# Mutating a nanobody against endoribonuclease YbeY

The target is endoribonuclease YbeY: MTRGPIFLNVGISYGLPRTKLPAAVSFRKWVAATLQGRIRKADLAIRIVDEKEGRALNYHYRNKDYATNVLSFPAQLPEPLPKALKIPLLGDIVMCAPVIAREAAEQGKSLSAHYAHLTVHGTLHLLGWNHEDHQEADAMEQLEREILANLGISDPYLEEY

The starting nanobody, numbered sequentially rather than by an antibody scheme: QVQLQESGGGLVQAGDSLRLSCTTSGSNFRSFEFGWFRQAPGEEREFGASISIVGSTYYADSVKGRFTISRDNAKNTVYLQMNSLKAEDTAVYYCAAVDMGEGRGSPPPEYWGQGTQVTVSS

Predicted structure:
Amino acid sequence: MTRGPIFLNVGISYGLPRTKLPAAVSFRKWVAATLQGRIRKADLAIRIVDEKEGRALNYHYRNKDYATNVLSFPAQLPEPLPKALKIPLLGDIVMCAPVIAREAAEQGKSLSAHYAHLTVHGTLHLLGWNHEDHQEADAMEQLEREILANLGISDPYLEEY
Amino acid sequence: QVQLQESGGGLVQAGDSLRLSCTTSGSNFRSFEFGWFRQAPGEEREFGASISIVGSTYYADSVKGRFTISRDNAKNTVYLQMNSLKAEDTAVYYCAAVDMGEGRGSPPPEYWGQGTQVTVSS
């Protein structure tokens, strides 16, 4: 039987007012569900950003001058952390709140469900999953469905319209 | 051509503070993850601190609470504020960077400065 993380440190920072944003405990729950059976200890950060900051990050990272819903930045330190460092550093997830809200409305999803999906998605990217081709995308999407189902969240890839 | 240049090292007394700077040229600074590493004579280079593209910071246990890494994207500069220095902090300090930009290669390009000596006397 696979156990979830023994220790999970998720630093949440909010770059805009929190009134319509998920609580830090929700992000931690979604990350923990993603790490179950994969990593026992992890350190990562989630930053919730406005559209201006999201646009700037996407421009500087991807050379694309628009805000996107989620960006994942796996830690890429020049050397492996010493084995004496007790908690693996996964990296950062950036979530652009206005883009996510628009997408949830357009897709008929609850905001909470959409944030959960994107948090799972971003966490899988930090673990090294990608969707560069059809096979990788199918495998990653199937894993996302399974993780979200265990959280009680509907399949985000169900055919919409 | 990315170049990293450290500065701010020197000889100080135990308990003193120093601030190291790492200035970057010839690149899109804002796509870089940075770290400060150190190497004492006869020892392996060790991680000290890092700062991500979004400003998230991480520290080795040996320096946590005493050292602060920060970045100023407008000045293309990364800082290491070192407080409450101890003799065991004596080392050459290196600034390192990884270009996290999409399409930069696999593995991503990494860059190192030349190092700056910090010596902490009793």

All structures and binding changes here are computed predictions, not measurements.

## CDR1 and CDR3

The first step pairs N28S with G101P. The nanobody's Asn28 has no steady partner, and its Gly101 only grazes target Tyr61. The modelled interaction gets much weaker, and the variant cannot be placed reliably. Since little contact is at stake, proline may be restricting a backbone shape that CDR3 needs, though N28S could also contribute.

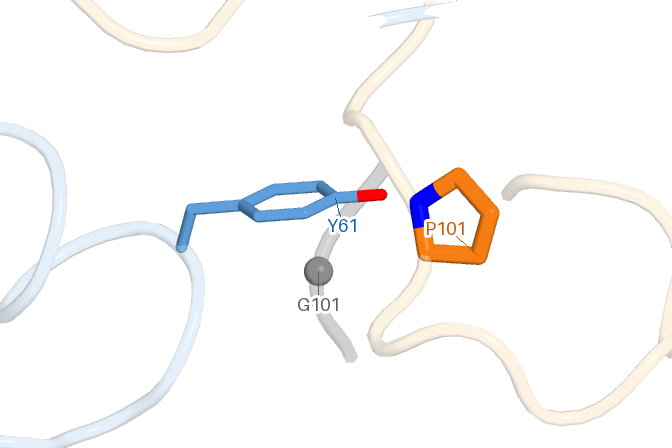
G101P beside target Tyr61, with the old side chain gray, the new one orange and target residues blue. The close-ups each come from a single predicted structure, whose polar contacts are dashed; the description keeps to bonds found in a majority of the models.

The starting design remains the current lead and next receives V98W and E102Q. Val98 rests against target Gln76, Leu77 and Pro78, while Glu102 forms a backbone hydrogen bond with target Tyr61 and a salt bridge with Arg62. The pair is expected to reduce affinity sharply, and no dependable binding mode emerges. Tryptophan may crowd the target loop, and glutamine lacks the bridge's negative charge.

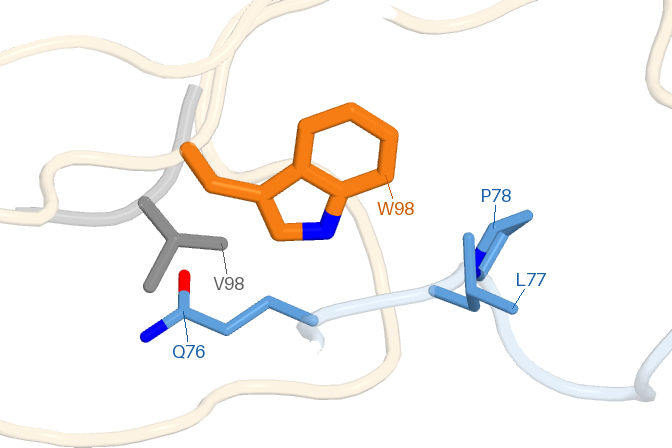
V98W against target Gln76, Leu77 and Pro78.

V98W returns with E102A, again altering the contacts with that loop and target Arg62. The modelled interaction is far weaker, with no clear placement. Both steps add bulk and remove a charge, so the two possible causes cannot be separated.

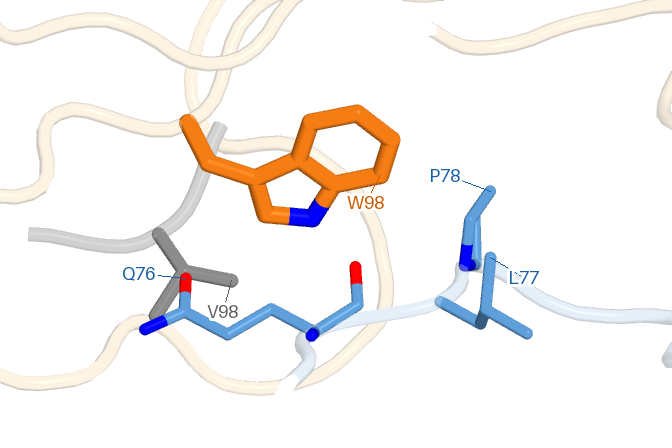
V98W with target loop residues Gln76, Leu77 and Pro78.

## CDR2 and the target's strands

S52E and Y58G replace two hydrogen-bond partners of target Asp92; the tyrosine also lies against target Asp43 and Leu89. Predicted affinity falls steeply, and the complex is left undefined. Glutamate plausibly repels Asp92, while glycine supplies none of the ring's packing surface.

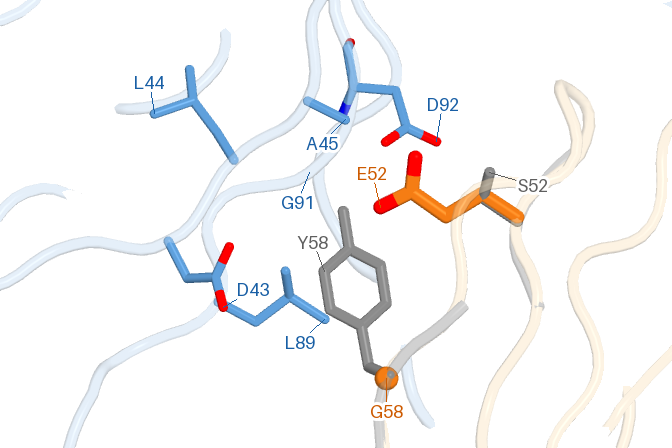
Y58G and S52E, laid onto the earlier pose near target Asp43, Leu89 and Asp92.

Y58A removes the same ring from the target's strands, while G101I adds a side chain where glycine skims target Tyr61. The modelled interaction weakens greatly. There is no reliable structure to inspect, but lost packing and a less flexible CDR3 are both reasonable explanations.

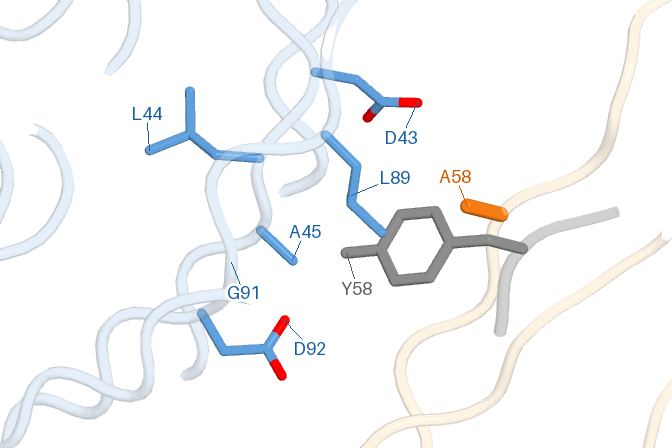
Y58A near target Asp43, Leu89 and Asp92.

Next, Y58K puts a positive charge where tyrosine meets target Asp43 and Asp92, and V98Q replaces the valine beside target Leu77 and Pro78. Together they are expected to reduce affinity substantially, and the nanobody's position becomes uncertain. Lysine might suit the aspartates, but the missing ring or a polar amide against nonpolar neighbours could outweigh that attraction.

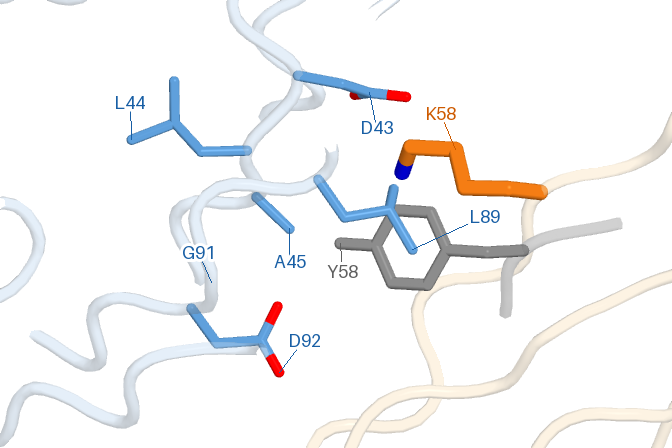
Y58K near target Asp43, Leu89 and Asp92.

## Contacts around target Arg62 and Asp43

S52T adds a methyl group to the serine that bonds with target Asp92, and E102R reverses the charge facing target Arg62. A much weaker modelled interaction follows, without a trustworthy arrangement of the chains. Repulsion between the arginines is a likely contributor, although threonine's branch may also fit poorly.

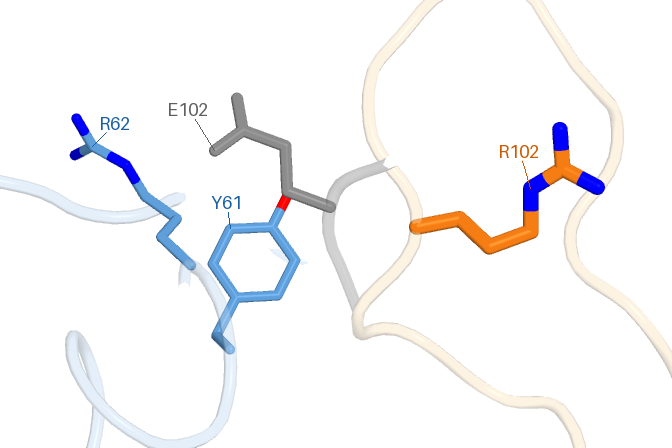
E102R, laid onto the earlier pose beside target Tyr61 and Arg62.

S50A and E102S trim the serine touching target Leu77 and the glutamate paired with target Arg62. The modelled interaction gets weaker. Ala50 still touches Leu77, and Ser102 keeps the backbone bond to Tyr61 and the packing against Arg62, but the salt bridge is gone, which probably explains part of the decline. Elsewhere, the nanobody's Arg30 loses its hydrogen bond to target His60, and its Glu33 comes close to the like-charged target Asp92.

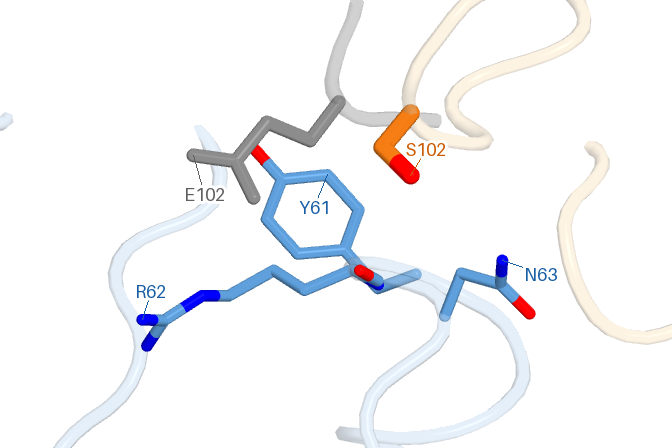
E102S beside target Tyr61, Arg62 and Asn63.

Still on the starting design, R30H changes the arginine that packs and hydrogen-bonds with target His60, and Y58R changes the tyrosine spanning target Asp43, Leu89 and Asp92. This step is expected to enhance affinity greatly, and the variant becomes the current lead.

Arg58 forms a salt bridge with Asp43 and still lies along Leu89, while His30 keeps only the packing against His60. Positions 56 and 58 give up their hydrogen bonds to Asp92. The nanobody's framework also shifts on the target loop: Phe37 trades Pro78 for Pro80 and Leu81, and Phe47 gains Pro80. Arginine plausibly suits position 58 by combining charge with a long, flat packing surface, though neither mutation is tested alone. Lysine offered the same charge earlier, but with a different shape and alongside V98Q.

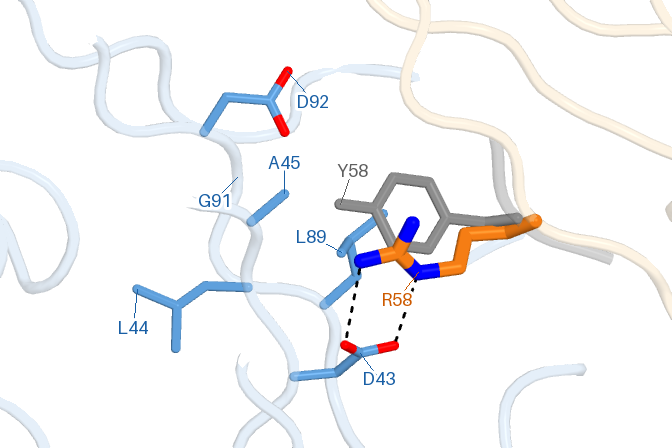
Y58R near target Asp43, Leu89 and Asp92.

## The target's helix and neighbouring strands

On this new lead, H30S and G101A alter the histidine against target His60 and the glycine brushing target Tyr61. Predicted affinity drops. Ser30 still touches His60, and Ala101 and Met100 gain contact with Tyr61, but Glu102 loses its backbone bond to Tyr61 and its packing against target Arg62. Val54 also leaves target Leu57. The added methyl may displace CDR3, gaining one contact at the expense of more useful ones.

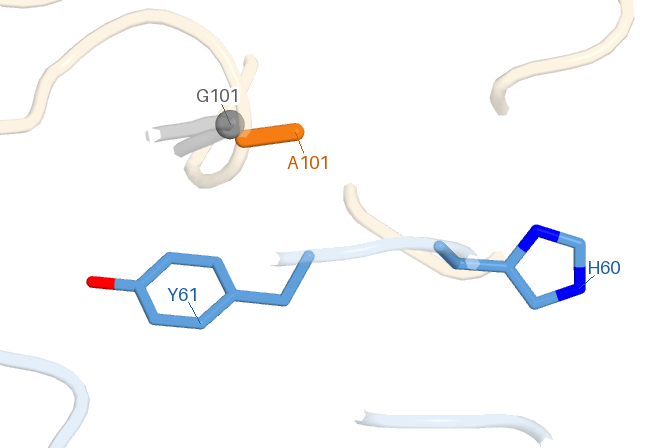
G101A beside target His60 and Tyr61.

F34R and V54D introduce two charges. Phe34 hardly reaches target Leu77, whereas Val54 sits against target Leu57, Asp92 and Val94. The modelled interaction becomes far weaker, and no convincing complex forms. Aspartate would face a largely nonpolar patch that already holds an acid, and arginine at 34 may disturb the nanobody's own core.

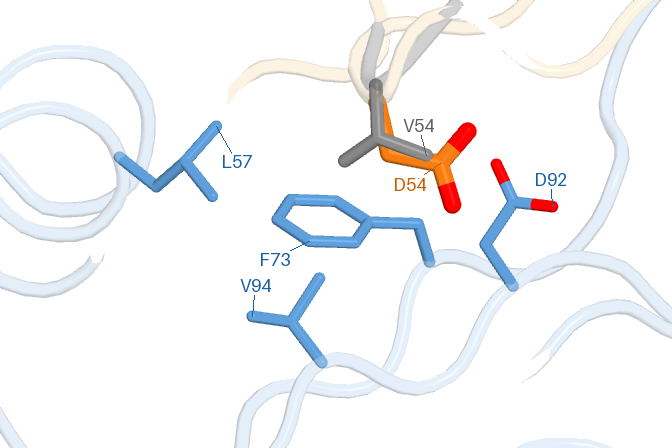
V54D, laid onto the earlier pose among target Leu57, Phe73, Asp92 and Val94.

E33Q and S52Y come next. Glu33 bonds to the backbone of target Gln76 and touches Leu77, while Ser52 bonds to target Asp92. The modelled interaction gets stronger, so both mutations join the current lead.

Gln33 keeps the glutamate's contacts and adds a hydrogen bond to the backbone of target Pro74; an amide can donate hydrogen bonds where a carboxylate only accepts them. Tyr52 exchanges the Asp92 bond for packing against target Leu77 and Leu89. Ser56 regains its own bond to Asp92, Met100 reaches Pro74, and Trp112 gains contact with target Pro78. Better coverage of the leucines and less negative charge near Asp92 may both help.

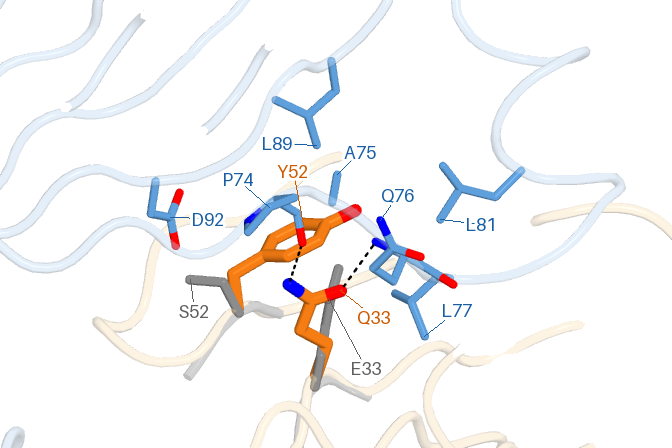
E33Q and S52Y with target Pro74, Gln76, Leu77, Leu89 and Asp92.

I53G removes the side chain resting on target Phe73, and S56N enlarges the serine bonded to target Asp92. The expected result is a large loss of affinity, with the binding geometry unresolved. Glycine probably sacrifices hydrophobic contact and loosens CDR2, while asparagine may not reproduce serine's short hydrogen-bonding reach.

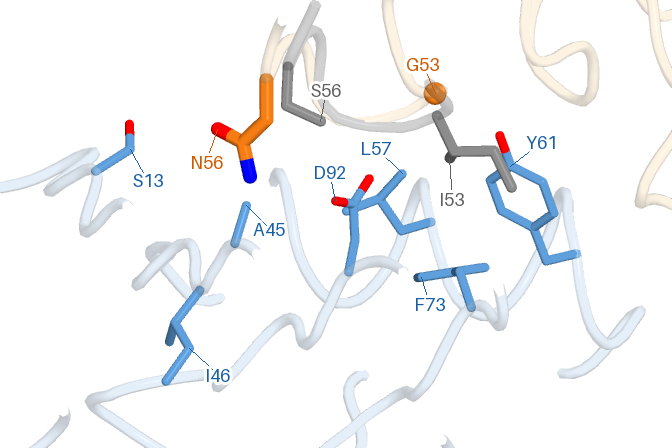
S56N and I53G near target Tyr61, Phe73 and Asp92.

## The target loop around Leu77

F34L and G35P change neighbours that make only glancing contact with target Leu77. The modelled interaction weakens severely, leaving no credible placement. Direct contacts do not explain this; proline may disrupt the nanobody strand that supports the binding surface.

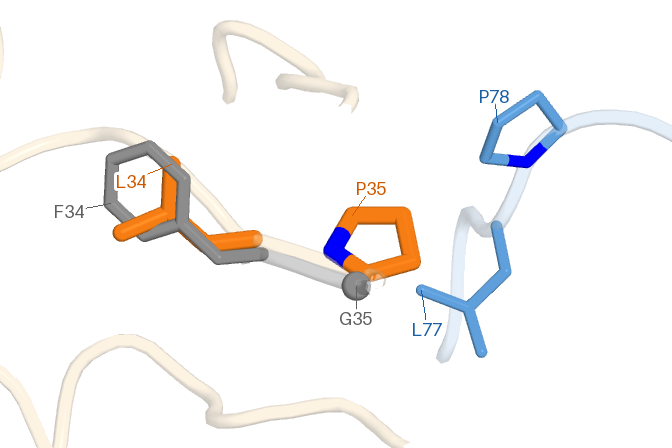
G35P and F34L near target Leu77 and Pro78.

Y52K replaces the ring covering target Leu77 and Leu89, and E110R replaces the glutamate against target Pro78. These mutations are expected to reduce affinity markedly, and the chains find no well-defined fit. Lysine would bring a charge to the leucines in place of aromatic surface, though the reversal at 110 could matter too.

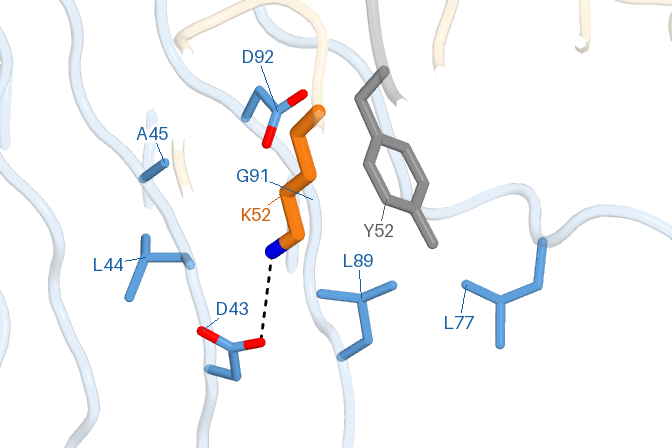
Y52K near target Leu77, Leu89 and Asp92.

G35L and S50F enlarge two small residues: Gly35 barely meets target Leu77, and Ser50 lightly brushes target Leu77 and Leu81. The modelled interaction gets much weaker, so the current lead stands. Leu35 does pack against target Leu77 and Pro78, Phe50 meets Leu77 and Leu89, and CDR1 gains contacts with target Tyr61. However, the nanobody's Gln33, Phe37 and Phe47 lose their packing against Leu77, Pro80 and Leu81, respectively. The extra bulk may push the target loop out of a better fit.

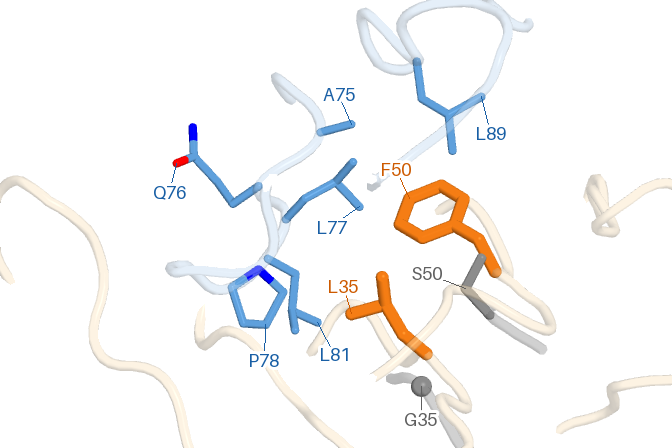
S50F and G35L with target Leu77, Pro78, Leu81 and Leu89.

## The whole interface

The best design carries R30H, E33Q, S52Y and Y58R, and has a confidently modelled interface predicted to be far stronger than the starting one: QVQLQESGGGLVQAGDSLRLSCTTSGSNFHSFQFGWFRQAPGEEREFGASIYIVGSTRYADSVKGRFTISRDNAKNTVYLQMNSLKAEDTAVYYCAAVDMGEGRGSPPPEYWGQGTQVTVSS

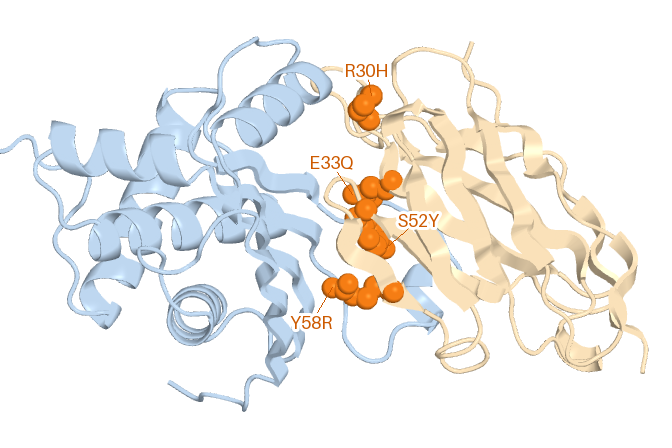
The final complex, with the target pale blue, the nanobody pale orange and the mutated side chains as orange spheres.

Along YbeY's strands, the predictions favor a binder with arginine at 58 to pair with Asp43, serine at 56 to bond with Asp92, and nonpolar side chains at 53 and 54, which finish against Phe73 and against Arg47 and Asp92, respectively. At the target's helix, they favor histidine at 30 beside His60, and glutamate at 102 to engage Arg62 and the Tyr61 backbone.

For the target's loop, they favor an amide at binder position 33 to bond with the backbone and an aromatic ring at 52 across Leu77 and Leu89. The nanobody's Phe37, Phe47, Val98, Met100 and Trp112 supply the surrounding hydrophobic surface.

Because mutations come in pairs, the warnings are inferences. The predictions disfavor bulk at 35, 50 and 98, replacing the glycines at 35 and 101, acids at 52 or 54 near target Asp92, and removing the negative charge at 102. New contacts seem to help only when they leave the rest of the fit largely intact.